Target, peptide methionine sulfoxide reductase from Devosia (possibly a single domain): MTISLDVSPVAVWTILTSWPRGYFTARYQGRRYGVTNTAHANGKSFKLYAEELGGSDRISLNIYRPPSSMEPALKPCEMPVDKVTAFVAGAAVE

Starting design, a 93-residue minibinder: QKKLILVIIGPIEEIKEVEEFLRRVFKDGEALYKAILEIIEKVREKSPKGGEYVVVFIIRADEKKGKYRVDAIVANKGKLEVTEKYHFEVPIQ

The predicted pose of the binder on its target:
């Protein structure tokens, strides 16, 4: 048994799997984002891209399940991991 | 903070350990603890014996209405496929 308050790769994967695929909008920290949640490899990989509407903020990450591991691998795209995990944890899908 | 993520990876062998953790983290939220524990018991009852699962709770404080708003996402740990979702609201005490 594991109990955690951290936004781990498992939590990120679980949240992204629960979100709509394709394009949708979300609110995060009082700002709106256009979000694209794209599944690949028969659901073994996701690409999330979000862009602040009317602003300059961006979120970009890949997450996938390695063949030899049940733990997802979270790969932020040239930004801090805390930035992408905070977005996934904090965003409210509209 | 207004939003919190709680991640529980089963199997959960002792519900008392979970309860003690929740009471330590959410000092003023008995209705919240009880509601979370009810979801955990449902997940345990529906899980195969010795089965592993993930439950992600997204807990938001809605101060204007004096409520916590909670979404729970349940997944099979082996495949990490979402199997159930719950939404509930409880009063902030």
């Amino acid at each position: 048994m594991t109990i955690s308050l951290d936004v781990s790769p498992v939590a990120v994967w679980t949240i992204l799997t629960s979100w709509p695929r394709g394009y949708f909008t979300a609110r995060y920290q009082g700002r709106r984002y256009g979000v694209t949640n794209t599944a690949h490899a028969n659901g073994k990989s996701f690409k999330l891209y979000a862009e602040e509407l009317g602003g300059s903020d961006r979120i970009s990450l890949n997450i996938y399940r390695p063949p030899s591991s049940m733990e997802p691998a979270l790969k932020p795209c040239e930004m801090p991991v805390d930035k992408v995990t905070a977005f996934v944890a904090g965003a409210a899908v509209e | 903070q207004k939003k919190l993520i709680l991640v529980i990876i089963g199997p959960i062998e002792e519900i008392k350990e979970v309860e003690e953790f929740l009471r330590r983290v959410f000092k003023d939220g008995e209705a919240l603890y009880k509601a979370i524990l009810e979801i955990i018991e449902k997940v345990r009852e529906k899980s195969p014996k010795g089965g592993e699962y993930v439950v992600v709770f997204i807990i938001r404080a809605d101060e204007k209405k004096g409520k916590y708003r909670v979404d729970a996402i349940v997944a099979n740990k082996g495949k990490l496929e979402v199997t159930e979702k719950y939404h509930f609201e409880v009063p902030i005490q």

The site comprised the target's N-terminal stretch from M1 to V7, the helix from V10 to S18, and the outlying residues R65, P72, A89 and G90. The binder's first strand paired with target T2 and S4, its second and third strands covered the helix, and a loop reached R65. All structures were computed, and every effect on binding is a prediction from the modelled interface, not a measurement.

The first design replaced binder V with K at position 56, and predicted affinity fell sharply. V56, on the second strand, had rested against A11, T14 and I15 of the target helix. The lysine variant could not be placed reliably on the target, probably because a long, charged side chain suited this largely nonpolar patch poorly.

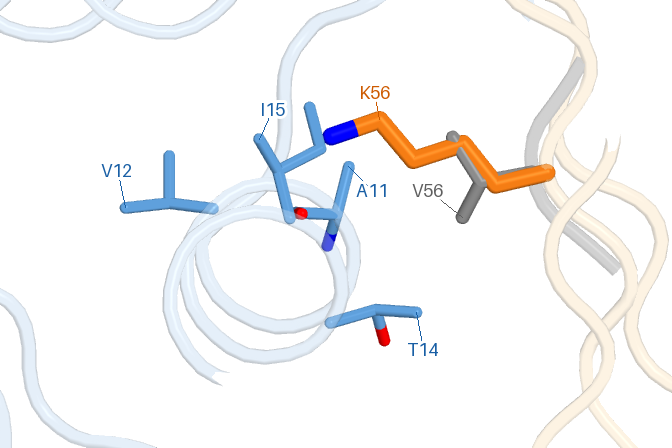
V to K at position 56, overlaid on the earlier pose near target A11, V12, T14 and I15, with the old side chain gray, the new one orange and the target blue. Throughout, dashed lines are the polar contacts of just the one model drawn; some don't hold up in repeat predictions, and the text doesn't count them.

With K to N at position 3, predicted binding was much stronger. In the loop before the binder's first strand, lysine had simply leaned on target A89 and G90, whereas asparagine formed a hydrogen bond to the A89 backbone. A short polar side chain seemed well placed to reach that main chain. This became the working design.

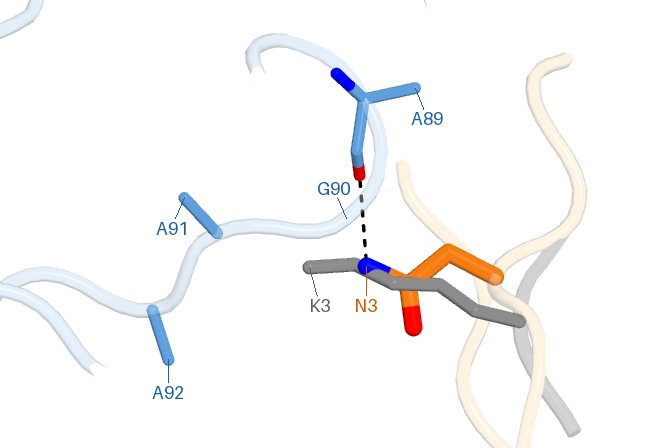
K to N at position 3, beside target A89, G90, A91 and A92.

Combining I to K at position 12, G to D at position 78 and V to I at position 82 sent computed binding down. Binder I12 had lain against target M1, which lysine only grazed. The other two loop positions kept their partners, 78 through a backbone hydrogen bond to target R65 and 82 against target T17 and S18. Lost nonpolar contact with M1 was a plausible cause, though no replacement was isolated.

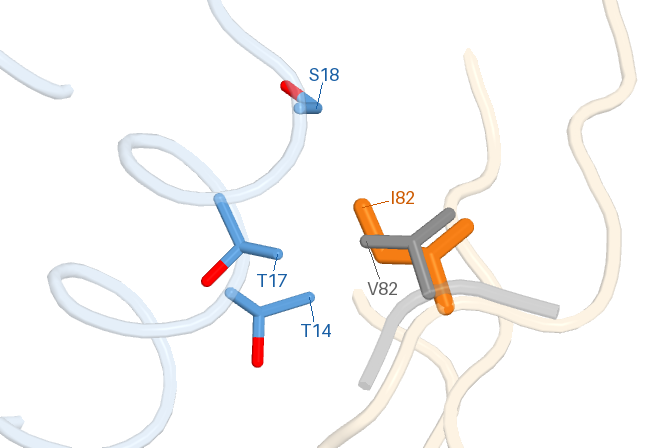
V to I at position 82, with target T14, T17 and S18.

The next design made three replacements, V to T at position 7, G to S at position 78 and V to I at position 82, and predicted affinity rose. Binder T7 retained the backbone pairing with target S4, S78 the bond to target R65, and I82 the contact with target T17 and S18. These unchanged contacts did not explain the gain, and no single replacement could be credited. All three joined N3 in the working design.

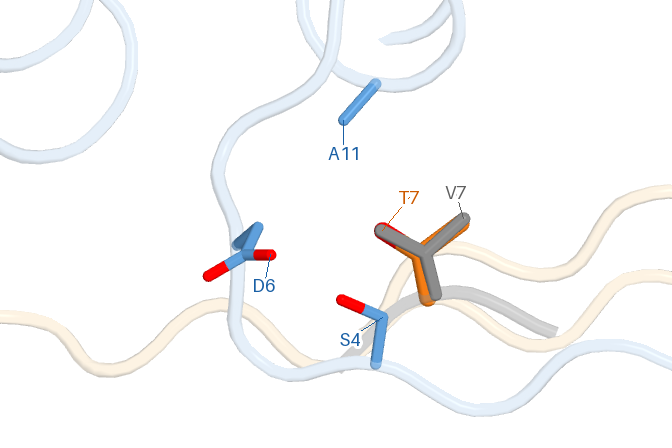
V to T at position 7, near target S4, D6 and A11.

Predicted binding was weaker with I to Y at position 9, V to I at position 18 and A to N at position 31. Binder Y9 stayed paired with target T2 and also reached V10, while I18, in the first helix, touched target I3 as well as M1. Position 31 had no lasting contact in either form. Binder L6 lost target I3, but the contacts offered no clear explanation, and the added ones did not bring a better design.

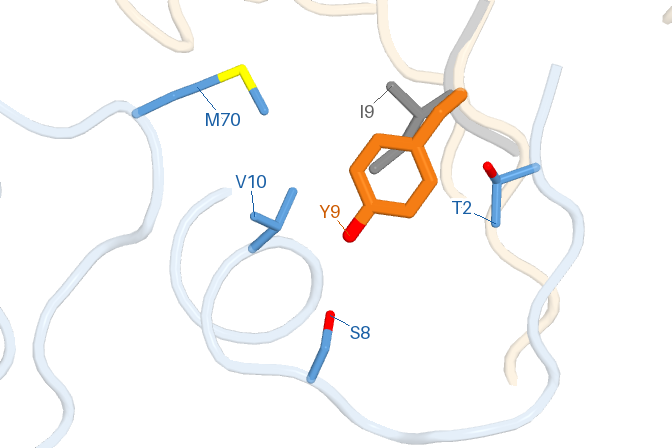
I to Y at position 9, among target T2, S8, V10 and M70.

K to D at position 79 was predicted to be tolerated, with no gain to carry forward. This binder loop residue kept its backbone hydrogen bond to target R65, although neighboring L80 lost its own to target W13. An acid near an arginine might have seemed attractive, but no salt bridge appeared, and a main-chain bond presumably cared little about the side chain's charge.

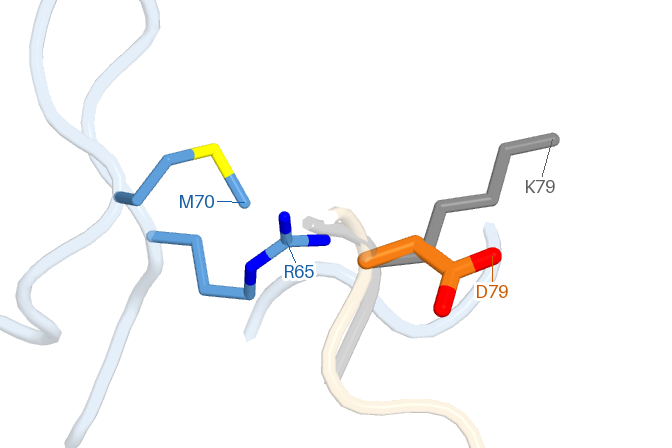
K to D at position 79, near target R65 and M70.

Computed binding held level after I to V at position 8, E to N at position 14 and R to K at position 24. On the binder's first strand, valine covered target I3 as isoleucine had, preserving a branched, nonpolar contact. Positions 14 and 24 made no consistent contact with the target before or after. The working design stood.

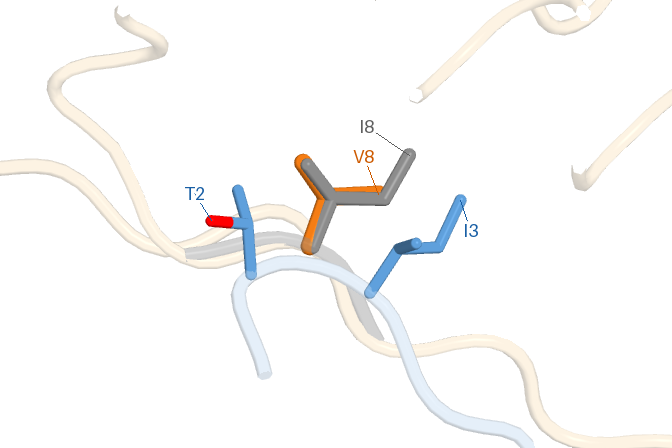
I to V at position 8, beside target T2 and I3.

A design with I to M at position 12, F to M at position 21 and I to W at position 82 lowered predicted affinity. Binder M21 touched target L5 as well as I3, and W82 added a hydrogen bond to the target T17 backbone. However, M12 let go of target M1, and binder L6 and I9 lost side-chain contact with target I3 and T2. Those losses may have outweighed the gains. Both designs that altered position 12 had loosened its hold on M1, though each carried other replacements.

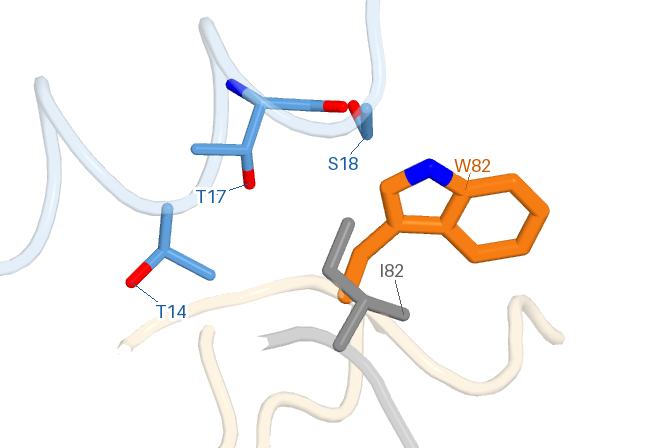
I to W at position 82, with target T14, T17 and S18.

On its own, I to S at position 8 was predicted to be severely damaging. Isoleucine had sat firmly on target I3, while serine merely brushed M1, T2 and I3. Along the same binder strand, L6 lost target L5 and I9 no longer lay against target T2. A small polar side chain apparently left too little nonpolar surface to keep the two strands seated together.

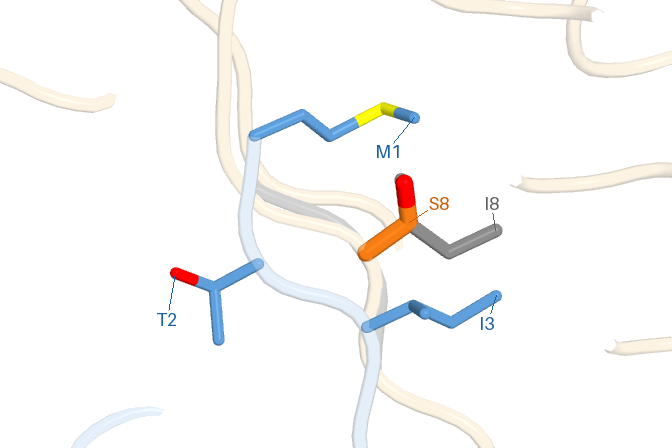
I to S at position 8, near target M1, T2 and I3.

I to V at position 8, this time alone, left predicted binding about the same. Valine again maintained the contact with target I3. Set beside serine, this suggested that the position could spare a carbon so long as it remained nonpolar and branched. The working design kept isoleucine.

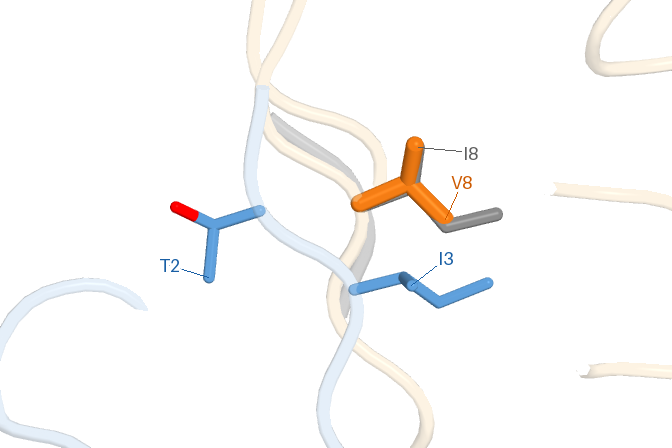
I to V at position 8 as a single replacement, with target T2 and I3.

Predicted affinity was essentially unchanged by F to E at position 21. From the binder's first helix, glutamate still touched target I3, perhaps through the nonpolar part of its side chain. Binder V18 gained contact with I3 as L6 lost it. The aromatic ring thus seemed dispensable, although removing it earned no place in the working design.

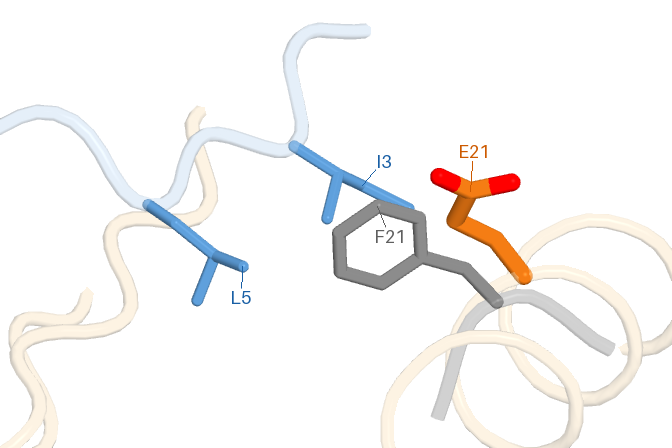
F to E at position 21, near target I3 and L5.

With I to W at position 5, I to Y at position 8 and P to Y at position 11, computed binding went down steeply. Binder W5 kept target V7 and A89 and added a hydrogen bond to the A89 backbone, while position 11 still only skimmed target M1. Y8 gave up target I3 and hardly reached T2. Binder I9 lost its backbone pairing with target T2, and L6 lost target L5. The bulky rings probably pried the strands apart, but their separate effects were unknown.

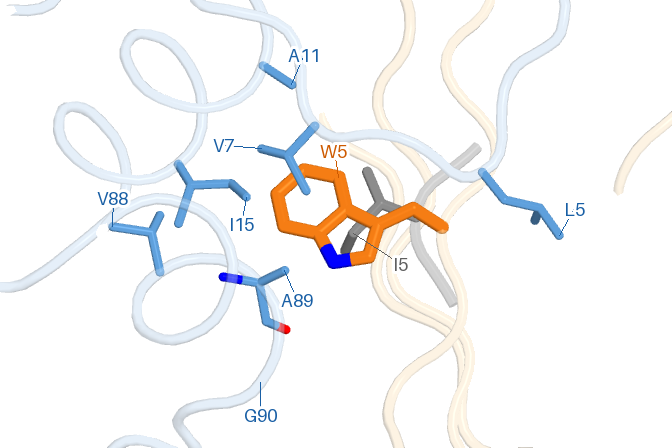
I to W at position 5, among target L5, V7, A11, I15, V88, A89 and G90.

T to L at position 7 made little difference to predicted binding and was not kept. Leucine paired with the target S4 backbone just as threonine and valine had. Since this binder position worked through its main chain, the threonine hydroxyl appeared unnecessary.

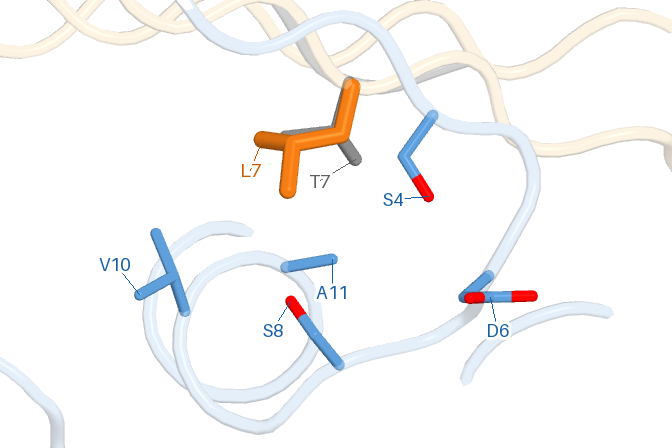
T to L at position 7, near target S4, D6, S8, V10 and A11.

Predicted affinity dropped far with L to F at position 6, I to T at position 9 and I to T at position 82. Binder L6 had fitted against target I3 and L5, which phenylalanine scarcely met. T9 kept the backbone bond to target T2 but lost the side-chain contact, and T82 made only glancing contact with target T14 and T17. Binder I5 and V25 also lost target V7 and L5, respectively. Packing had thinned in several places, so the cost could not be assigned to one replacement.

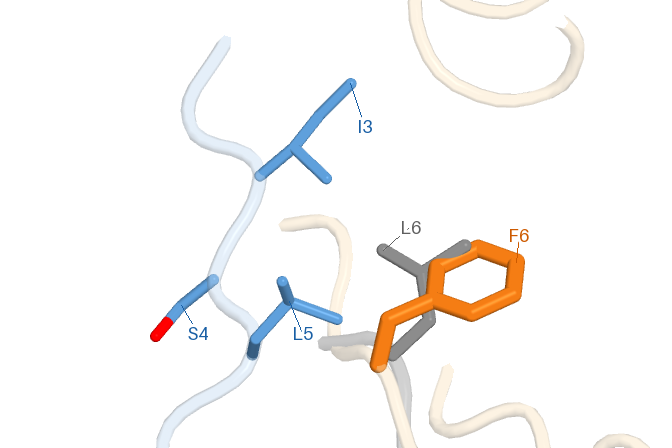
L to F at position 6, beside target I3, S4 and L5.

The single replacement of I to M at position 5 made predicted binding much weaker. Methionine still touched target V7 and A89 and even reached A11, so the contacts did not account for the fall. Possibly the binder's first strand depended on the compact, β-branched shape of isoleucine, which favors strand geometry and which neither methionine nor tryptophan shared.

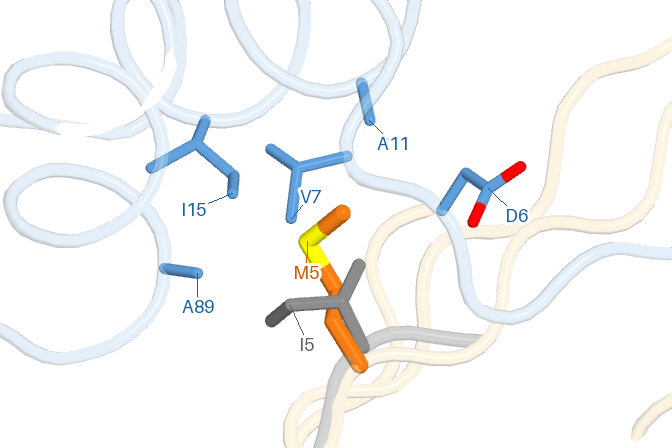
I to M at position 5, with target D6, V7, A11, I15 and A89.

For N to S at position 3, computed binding stayed about where it was. Serine kept the hydrogen bond to the target A89 backbone but not the contact with G90, and binder R60 gained a bond to the target A91 backbone. This supported the idea that a short hydrogen-bonding side chain was what mattered here. Asparagine remained in the working design.

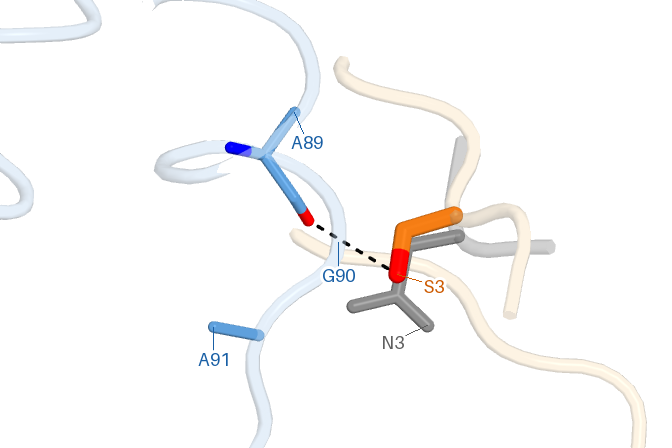
N to S at position 3, beside target A89, G90 and A91.

Together, F to E at position 21, E to T at position 52 and K to T at position 79 were predicted to be tolerated, without improving on the working design. Binder E21 again touched target I3, T79 kept the backbone bond to target R65, and position 52 stayed clear of the interface. As with aspartate at 79, binder L80 lost its bond to target W13 at no evident cost.

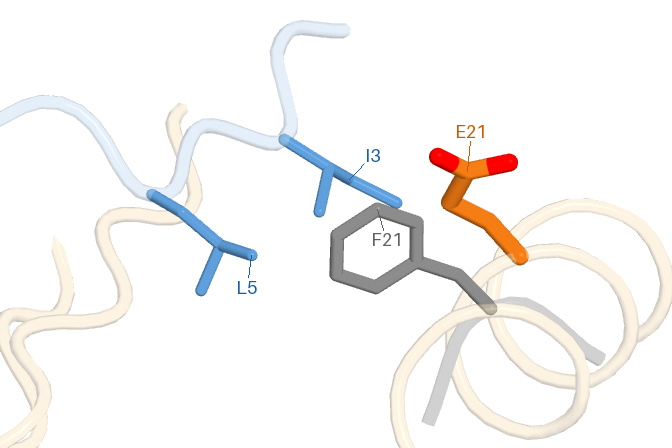
F to E at position 21 in the combined design, with target I3 and L5.

The best design carried K to N at position 3, V to T at position 7, G to S at position 78 and V to I at position 82. Its predicted binding was far stronger than that of the start, and its interface was modelled with confidence.

Final design: QKNLILTIIGPIEEIKEVEEFLRRVFKDGEALYKAILEIIEKVREKSPKGGEYVVVFIIRADEKKGKYRVDAIVANKSKLEITEKYHFEVPIQ

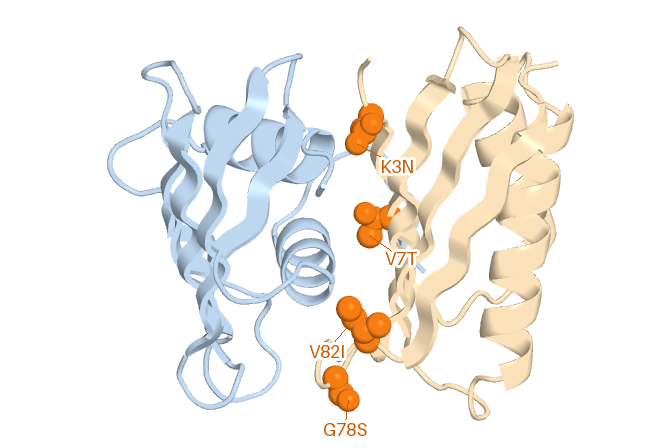
The final complex, with the target pale blue, the binder pale orange and the side chains that differ from the start as orange spheres.

Overall, the predictions favored a binder strand paired with target T2 and S4 and lined with well-fitting aliphatic side chains. The clearest preferences were binder I5 against target V7 and A89, I or V at position 8 against target I3, and V56 against the target helix. At position 3 they favored N or S, able to hydrogen-bond to the target A89 backbone. Keeping binder L6, I9, I12 and I82 had weaker support, since these were only changed in combinations. Binder positions 7 and 79, which bonded through their backbones, accepted varied side chains, and position 21 did not need its ring. The choices to avoid were lysine at 56, serine at 8, methionine at 5 and, less certainly, bulky aromatics along the first strand. Added contacts alone were no guide to stronger predicted binding.